Client: How can a small helical binder satisfy a site that mixes acidic and basic side chains, hydrophobic patches and exposed backbone? The target is the putative N-acetyltransferase YjcF from Bacteroidota.

Target sequence: MKVISEHFNPQLQKTIQLGIPETTDEWNAYYNIRYEVLRKPWNQPASSVHVEDDDTAIHFCLSNNNEIIGVCRLHYNSATEGQIRFLAIKKEWQHHQLGDILLSHAEELCVQHQATFLFLQARDNAVPFYLRNGYQVIEKTHLLFGKIQHFSMRKSLQV

Starting binder: MVDRLVREFQRARNLEEADRVMQQFYGLNDAELVEVLHRVVRFVRKVGDYDLYRLLERFIRRIAPSQPQEFQDHLLIELVGDSQ

Computed backbone of the complex, before any changes:
């Protein structure tokens, strides 16, 4: 993994690395988190973890002791708007503010790119996480798998 | 038919022309619709036009509920988004 930064988490008493997957095993673990967190609980196949535009997106992850534990993707919808997709933390690592690290990095990349907004489609139960990070709900959008209500959310990154 | 629609969308001079091309997408079968939408989404992201991107994203969200659940989910996963 190409390490970008390290973050000490006092609750876990662990050092968490933010970085980019490099090896085949790291990439397999990266996509397996999409499956385990976003697909498996809804009886969706492992093949649904990949999308066509993954090849051109920006990927990053969290690790601890060489274990990938969280993932996120960023792409740009326009010159002014970035979008994250597939932000996910391994179940046993959730609720320790690790998602904040991924989100903060996505925001930093957008600022470096001169994008003025960071956009996402949040699952219903994740809306409080994004609200606490300064995102605003724009609208109720789609129902994934017939069950998971989504809301579009956005944060202004200028200033 | 797909190639023609993609070229017409790419040559659209304004949002009204782009929308008129997208109205023809309703005549496509599932495979054609997915292919057309992937290609025009890729084009719009490359151009970087926010208004055009929003027009296209709204179109996708409009047609998805009228589709069978498996295809609806496919369109939403490929083209719209989902995050925990």
């Amino acid at each position: 993994m190409k390490v970008i930064s390290e973050h000490f988490n006092p609750q876990l008493q662990k050092t968490i690395q933010l970085g980019i997957p490099e090896t085949t095993d790291e990439w397999n673990a990266y996509y397996n988190i999409r499956y385990e967190v976003l697909r498996k609980p809804w009886n969706q196949p492992a093949s649904s973890v990949h999308v066509e535009d993954d090849d051109t997106a920006i990927h990053f992850c969290l690790s601890n002791n060489n274990e990938i534990i969280g993932v996120c993707r960023l792409h740009y919808n326009s010159a002014t708007e970035g979008q994250i997709r597939f932000l996910a933390i391994k179940k046993e690592w959730q609720h320790h503010q690790l998602g904040d690290i991924l989100l903060s990095h996505a925001e930093e990349l957008c600022v470096q790119h001169q994008a003025t907004f960071l956009f996402l489609q949040a699952r219903d139960n994740a809306v409080p996480f994004y609200l606490r990070n300064g995102y605003q709900v724009i609208e109720k959008t789609h129902l994934l798998f017939g069950k998971i209500q989504h809301f579009s959310m956005r944060k202004s990154l200028q200033v | 038919m797909v190639d023609r629609l993609v070229r017409e969308f790419q040559r659209a001079r304004n949002l009204e022309e782009a929308d008129r091309v997208m109205q023809q997408f309703y005549g496509l079968n599932d495979a054609e619709l997915v292919e057309v939408l992937h290609r025009v989404v890729r084009f719009v992201r490359k151009v970087g036009d926010y208004d055009l991107y929003r027009l296209l994203e709204r179109f996708i969200r409009r047609i998805a509920p009228s589709q069978p659940q498996e295809f609806q989910d496919h369109l939403l996963i490929e083209l719209v988004g989902d995050s925990q």

Consultant: Charges, nonpolar surfaces and hydrogen-bonding groups each need suitable partners. All structures and binding effects here are model predictions, not experimental findings. Each step is compared with the baseline, the best design so far.

Client: Predict the consequence of the binder mutations Arg42Val and Gln84Ser.

Consultant: Probably weaker engagement. Valine gives up a helix 3 salt bridge to target Glu52. At the tail's tip, serine only grazes the target, whereas glutamine's backbone bonded to Leu87 and Tyr130. Either loss could be responsible.

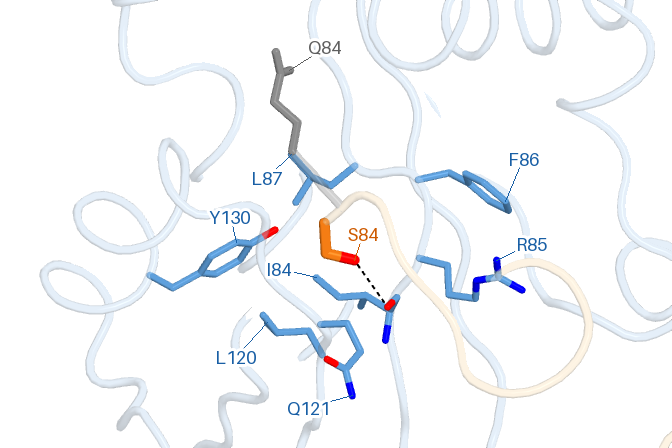
Gln84Ser near target Leu87 and Tyr130, with the old side chain gray, the new one orange and target residues blue. Each close-up shows one of several predicted models, with close polar atoms joined by dashes; the description keeps to bonds found in a majority of the models.

Client: What is the expected binding outcome of Arg45His?

Consultant: Probably much diminished binding, with no reliable pose. In helix 3, arginine pairs with target Asp53 and hydrogen-bonds to His75. Shorter, mostly neutral histidine presumably cannot do both.

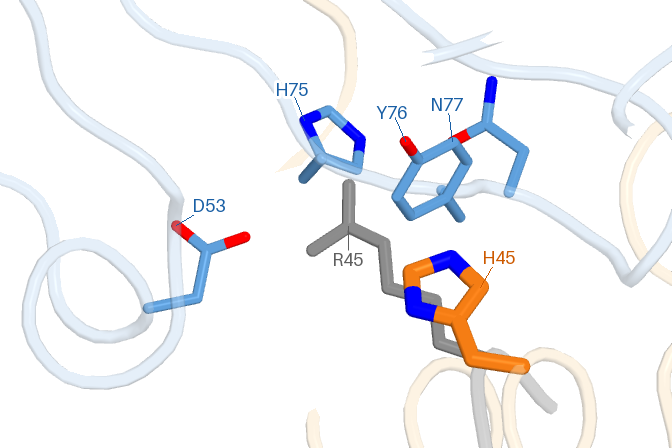
Arg45His near target Asp53, His75 and Asn77.

Client: Do Arg45Met, Leu79Gly and Gln84Asn strengthen binding?

Consultant: No, predicted binding weakens sharply and the placement becomes uncertain. Methionine cannot pair with target Asp53, glycine may loosen helix 5, and asparagine shortens the terminal side chain. Their effects cannot be separated.

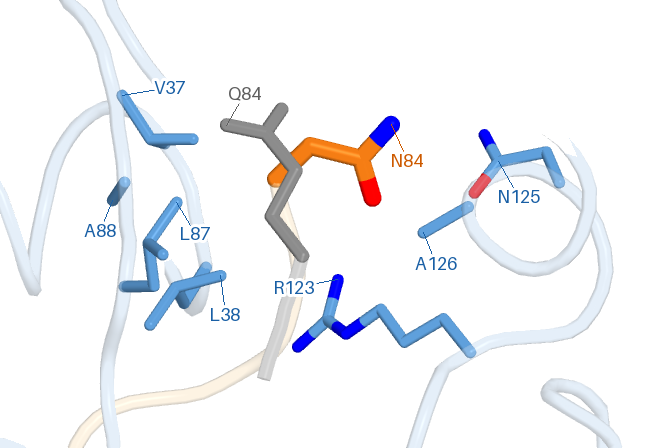
Gln84Asn, laid onto the earlier pose, near target Leu87 and Ala88.

Client: Consider Ile77Ser. Does it raise, lower or preserve binding?

Consultant: It lowers predicted binding greatly, leaving no dependable arrangement. This helix 5 isoleucine rests against target Arg39, Leu144 and Phe145. Small, polar serine likely leaves that largely hydrophobic patch uncovered.

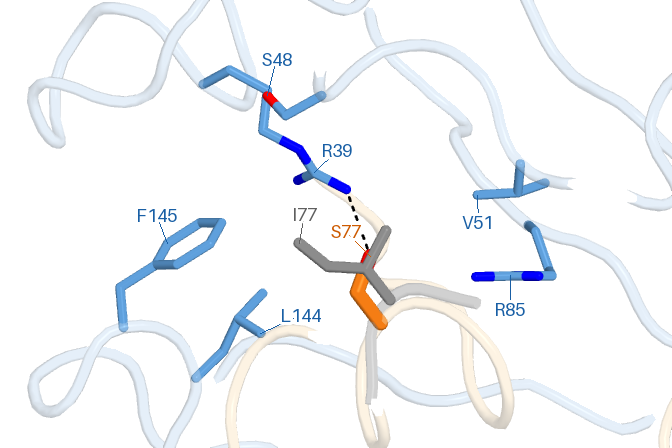
Ile77Ser near target Arg39, Leu144 and Phe145.

Client: Claim: the Arg54Tyr variant and the baseline bind about equally. True or false?

Consultant: False; it is predicted to bind far worse, without a settled pose. The helix 4 arginine forms a salt bridge with target Glu81, which neutral tyrosine cannot replace. That charge may help position the helix.

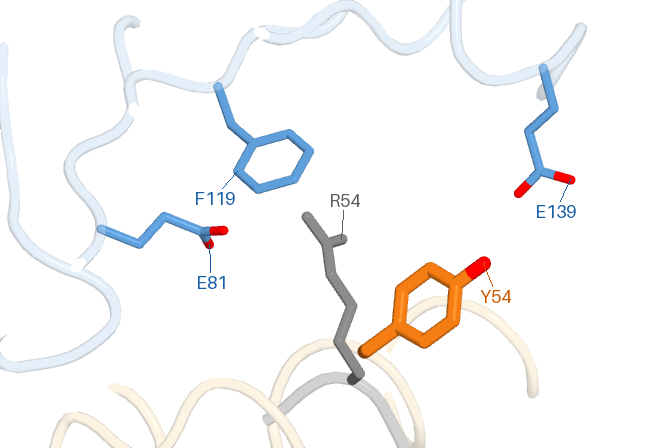
Arg54Tyr near target Glu81 and Glu139.

Client: Predict the consequence of Arg45Asn, Gly48His and Leu76Asp.

Consultant: Probably far weaker engagement, and no clear docking. Asparagine removes the charge facing target Asp53. Histidine may strain the loop whose backbone bonds to target Ala79, and aspartate puts charge where leucine met target His142 and Leu144. Any could contribute.

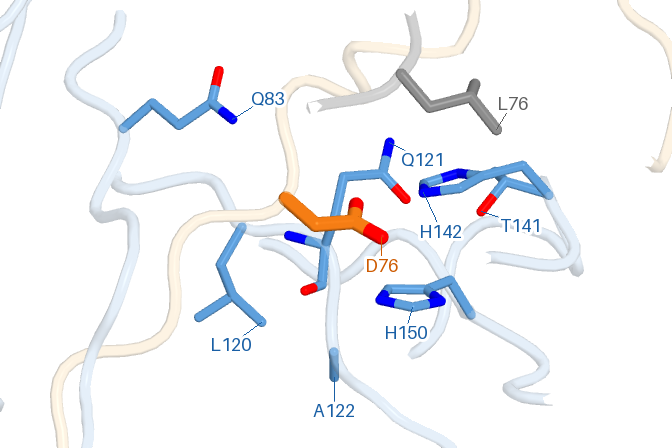
Leu76Asp, laid onto the earlier pose, near target Thr141 and His142.

Client: What is the expected outcome of Leu79Phe with Gln84Phe?

Consultant: Probably greatly improved binding, so both enter the baseline. Phe84 keeps the backbone bonds to target Leu87 and Tyr130 and now nestles against Leu87, Ala126 and Phe129, a nonpolar surface suited to a ring. Position 79 goes from brushing target Arg85 to no lasting contact. Binder Asp82 also gains a salt bridge to Arg85 and loses a hydrogen bond to target His150. Phe84 is the likelier contributor, though it is not tested alone.

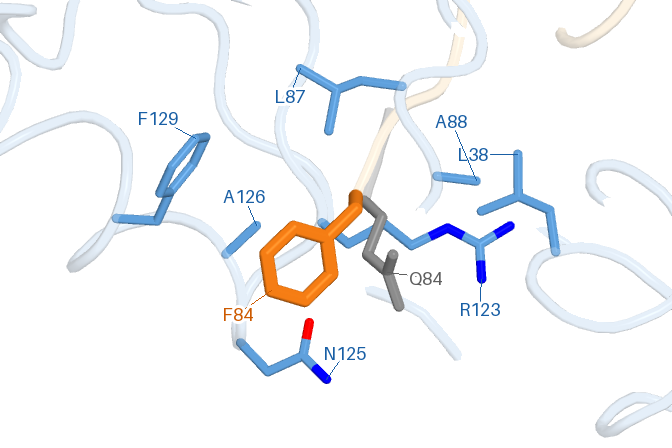
Gln84Phe near target Leu87, Ala126 and Phe129.

Client: Does Ser83Thr bring stronger binding than the baseline?

Consultant: Yes, stronger binding is predicted, and it is kept. This tail residue retains its backbone bonds to target Gln121 and Arg123, while its hydroxyl switches from the backbone of Phe86 to that of Leu87. It newly touches target Arg85, Leu120 and Tyr130, suggesting that the added methyl fills spare room.

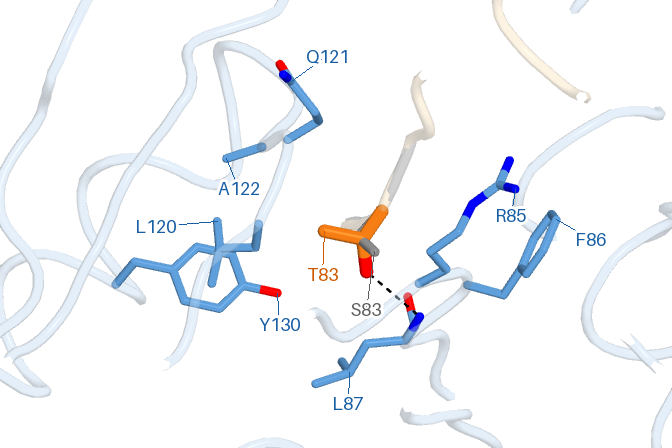
Ser83Thr near target Arg85, Leu87, Leu120 and Tyr130.

Client: Consider Val80Asn with Thr83Arg. Is binding raised, lowered or preserved?

Consultant: Lowered severely in the prediction, with no trustworthy pose. Asparagine makes a helix 5 contact with target Gln121 and His142 polar, and arginine is probably too long for threonine's snug space. Neither is isolated.

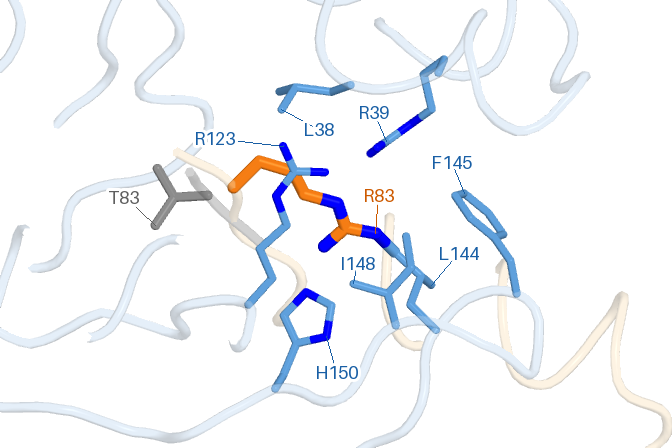
Thr83Arg with target Arg39, Arg123 and His150.

Client: Claim: Gln69Met, Asp82Trp and Thr83Val together leave binding about equal.

Consultant: False; modelled binding is far worse and the orientation unresolved. Binder Gln69 only skims target Phe145 and Gly146. Tryptophan, however, forfeits Asp82's salt bridges to target Arg39, Arg85 and Arg123, and valine lacks threonine's hydroxyl. The tail mutations are the likelier causes.

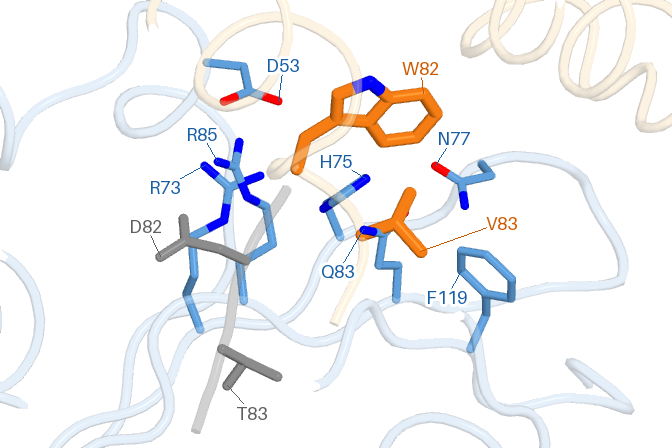
Thr83Val and Asp82Trp, laid onto the earlier pose, with target Gln83, Arg85 and Phe119.

Client: Predict the consequence of Glu78Tyr.

Consultant: Probably much weaker engagement. In helix 5, tyrosine still touches target Val51 but loses glutamate's hydrogen bond to the backbone of target Glu52. That bond may outweigh the repulsion between the glutamates.

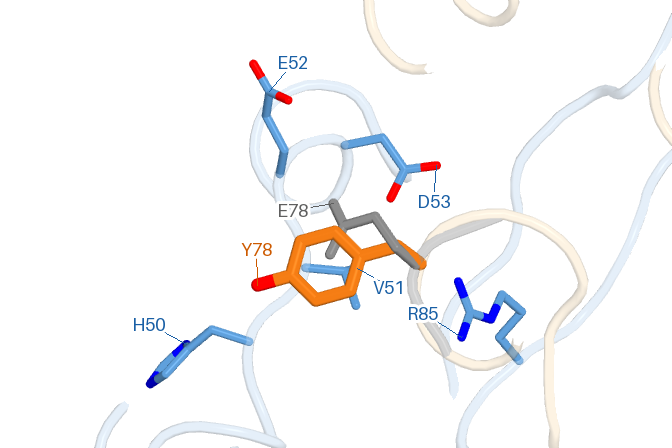
Glu78Tyr near target Val51 and Glu52.

Client: What is the expected outcome of His38Tyr with Val80Tyr?

Consultant: Probably greatly diminished binding. Tyr38 lies against target Glu52 as histidine did, and Tyr80 adds a hydrogen bond to target Gln121 and contact with Thr141. Yet binder Leu76 loses target Leu144, and Thr83 loses its backbone bond to target Arg123. Added bulk may displace the neighbours, though neither mutation is tested separately.

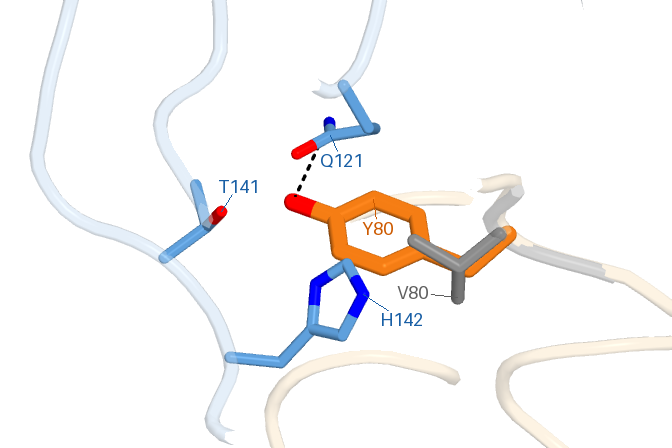
Val80Tyr near target Gln121, Thr141 and His142.

Client: Do Val41Arg, Arg61Leu and Val80Ile strengthen binding?

Consultant: Yes, predicted binding improves, and all three carry forward. In helix 3, Arg41 reaches target Asp53 for a salt bridge that valine could not make, despite nearby target Arg85. In helix 4, Leu61 gives up pairing with target Glu139, keeps Thr141 and adds contact with His142. Ile80 keeps target Gln121 but leaves His142. The gain belongs to the set.

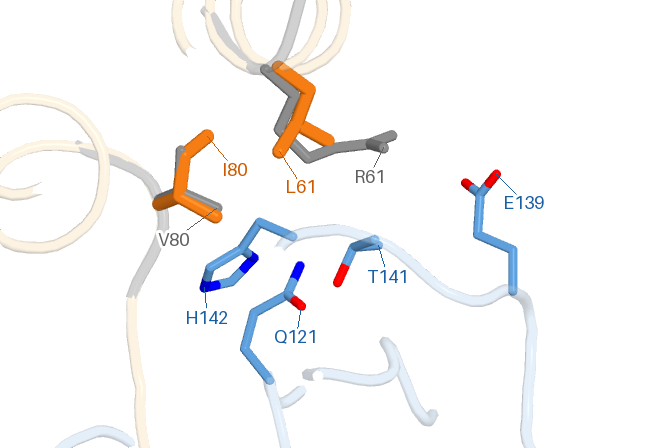
Val80Ile and Arg61Leu near target Gln121, Glu139, Thr141 and His142.

Client: Consider Glu78Tyr on this baseline. What happens to binding?

Consultant: It is predicted to fall steeply again. Tyrosine touches target Val51 and Glu52, but bonds to Glu52 through its backbone, without glutamate's side-chain bond. Binder Arg41 also loses target Asp53. New contacts, including binder Arg45 pairing with Glu52, apparently do not compensate.

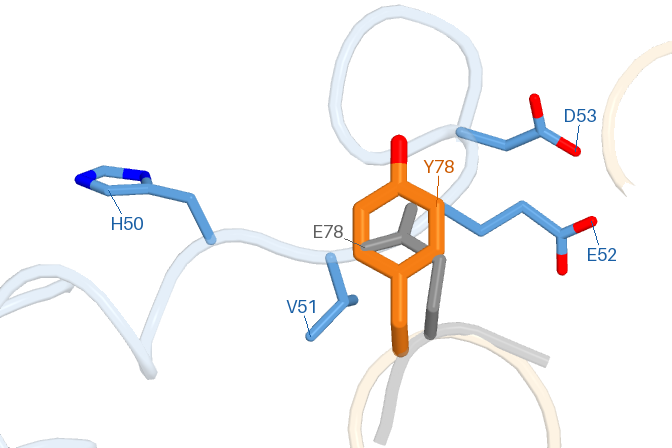
Glu78Tyr near target Val51, Glu52 and Asp53.

Client: Claim: Leu61Ala with Leu76Glu binds about as well as the baseline.

Consultant: False; it is expected to bind far worse, with no convincing pose. The two leucines cover target Thr141, His142 and Leu144. Shrinking one and charging the other plausibly undoes that packing, in unknown shares.

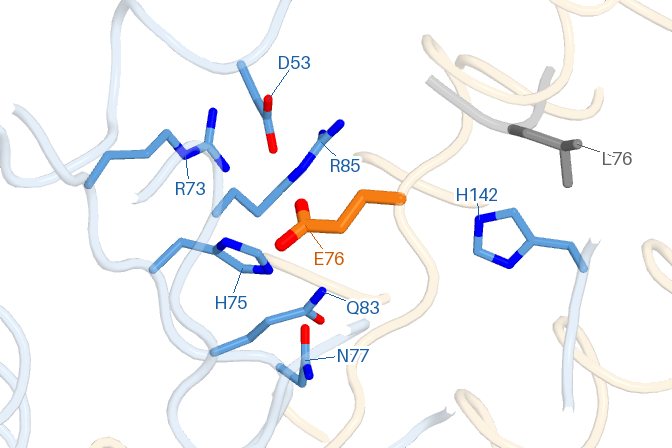
Leu76Glu, laid onto the earlier pose, with target Gln83, Arg85 and His142.

Client: Which design is best overall?

Consultant: The one carrying Val41Arg, Arg61Leu, Leu79Phe, Val80Ile, Ser83Thr and Gln84Phe. It is predicted to bind far better than the start, with a confidently modelled interface.

Final binder: MVDRLVREFQRARNLEEADRVMQQFYGLNDAELVEVLHRVRRFVRKVGDYDLYRLLERFILRIAPSQPQEFQDHLLIEFIGDTF

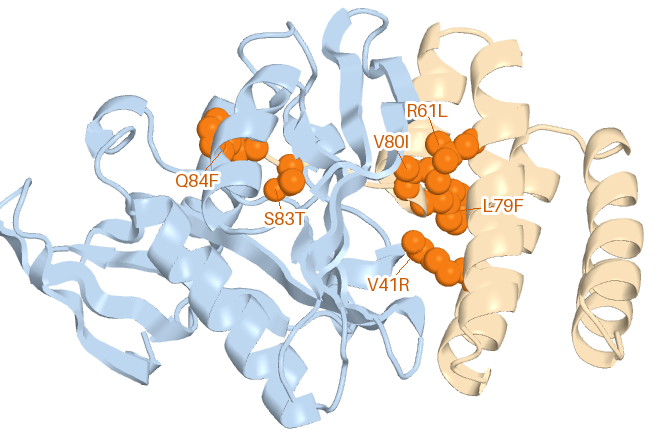
The final complex, with the target pale blue, the binder pale orange and side chains differing from the start as orange spheres.

Client: What does this target want from a binder?

Consultant: The predictions favor a tail with well-paired backbone: Asp82 facing target arginines, Thr83 supplying a hydroxyl and methyl, and Phe84 against target Leu87, Ala126 and Phe129. They favor aliphatic side chains at binder positions 61, 76, 77 and 80, and Glu78 bonded to the target's backbone. Binder arginines 41, 42 and 45 complement target Glu52 and Asp53, while Arg54 ends up paired with target Glu139.

They disfavor, even as single mutations, histidine at 45, tyrosine at 54 or 78, and serine at 77. Charge at 76, bulk at 80, 82 or 83, and small polar residues at 84 also look unfavorable, though that evidence comes only from combinations.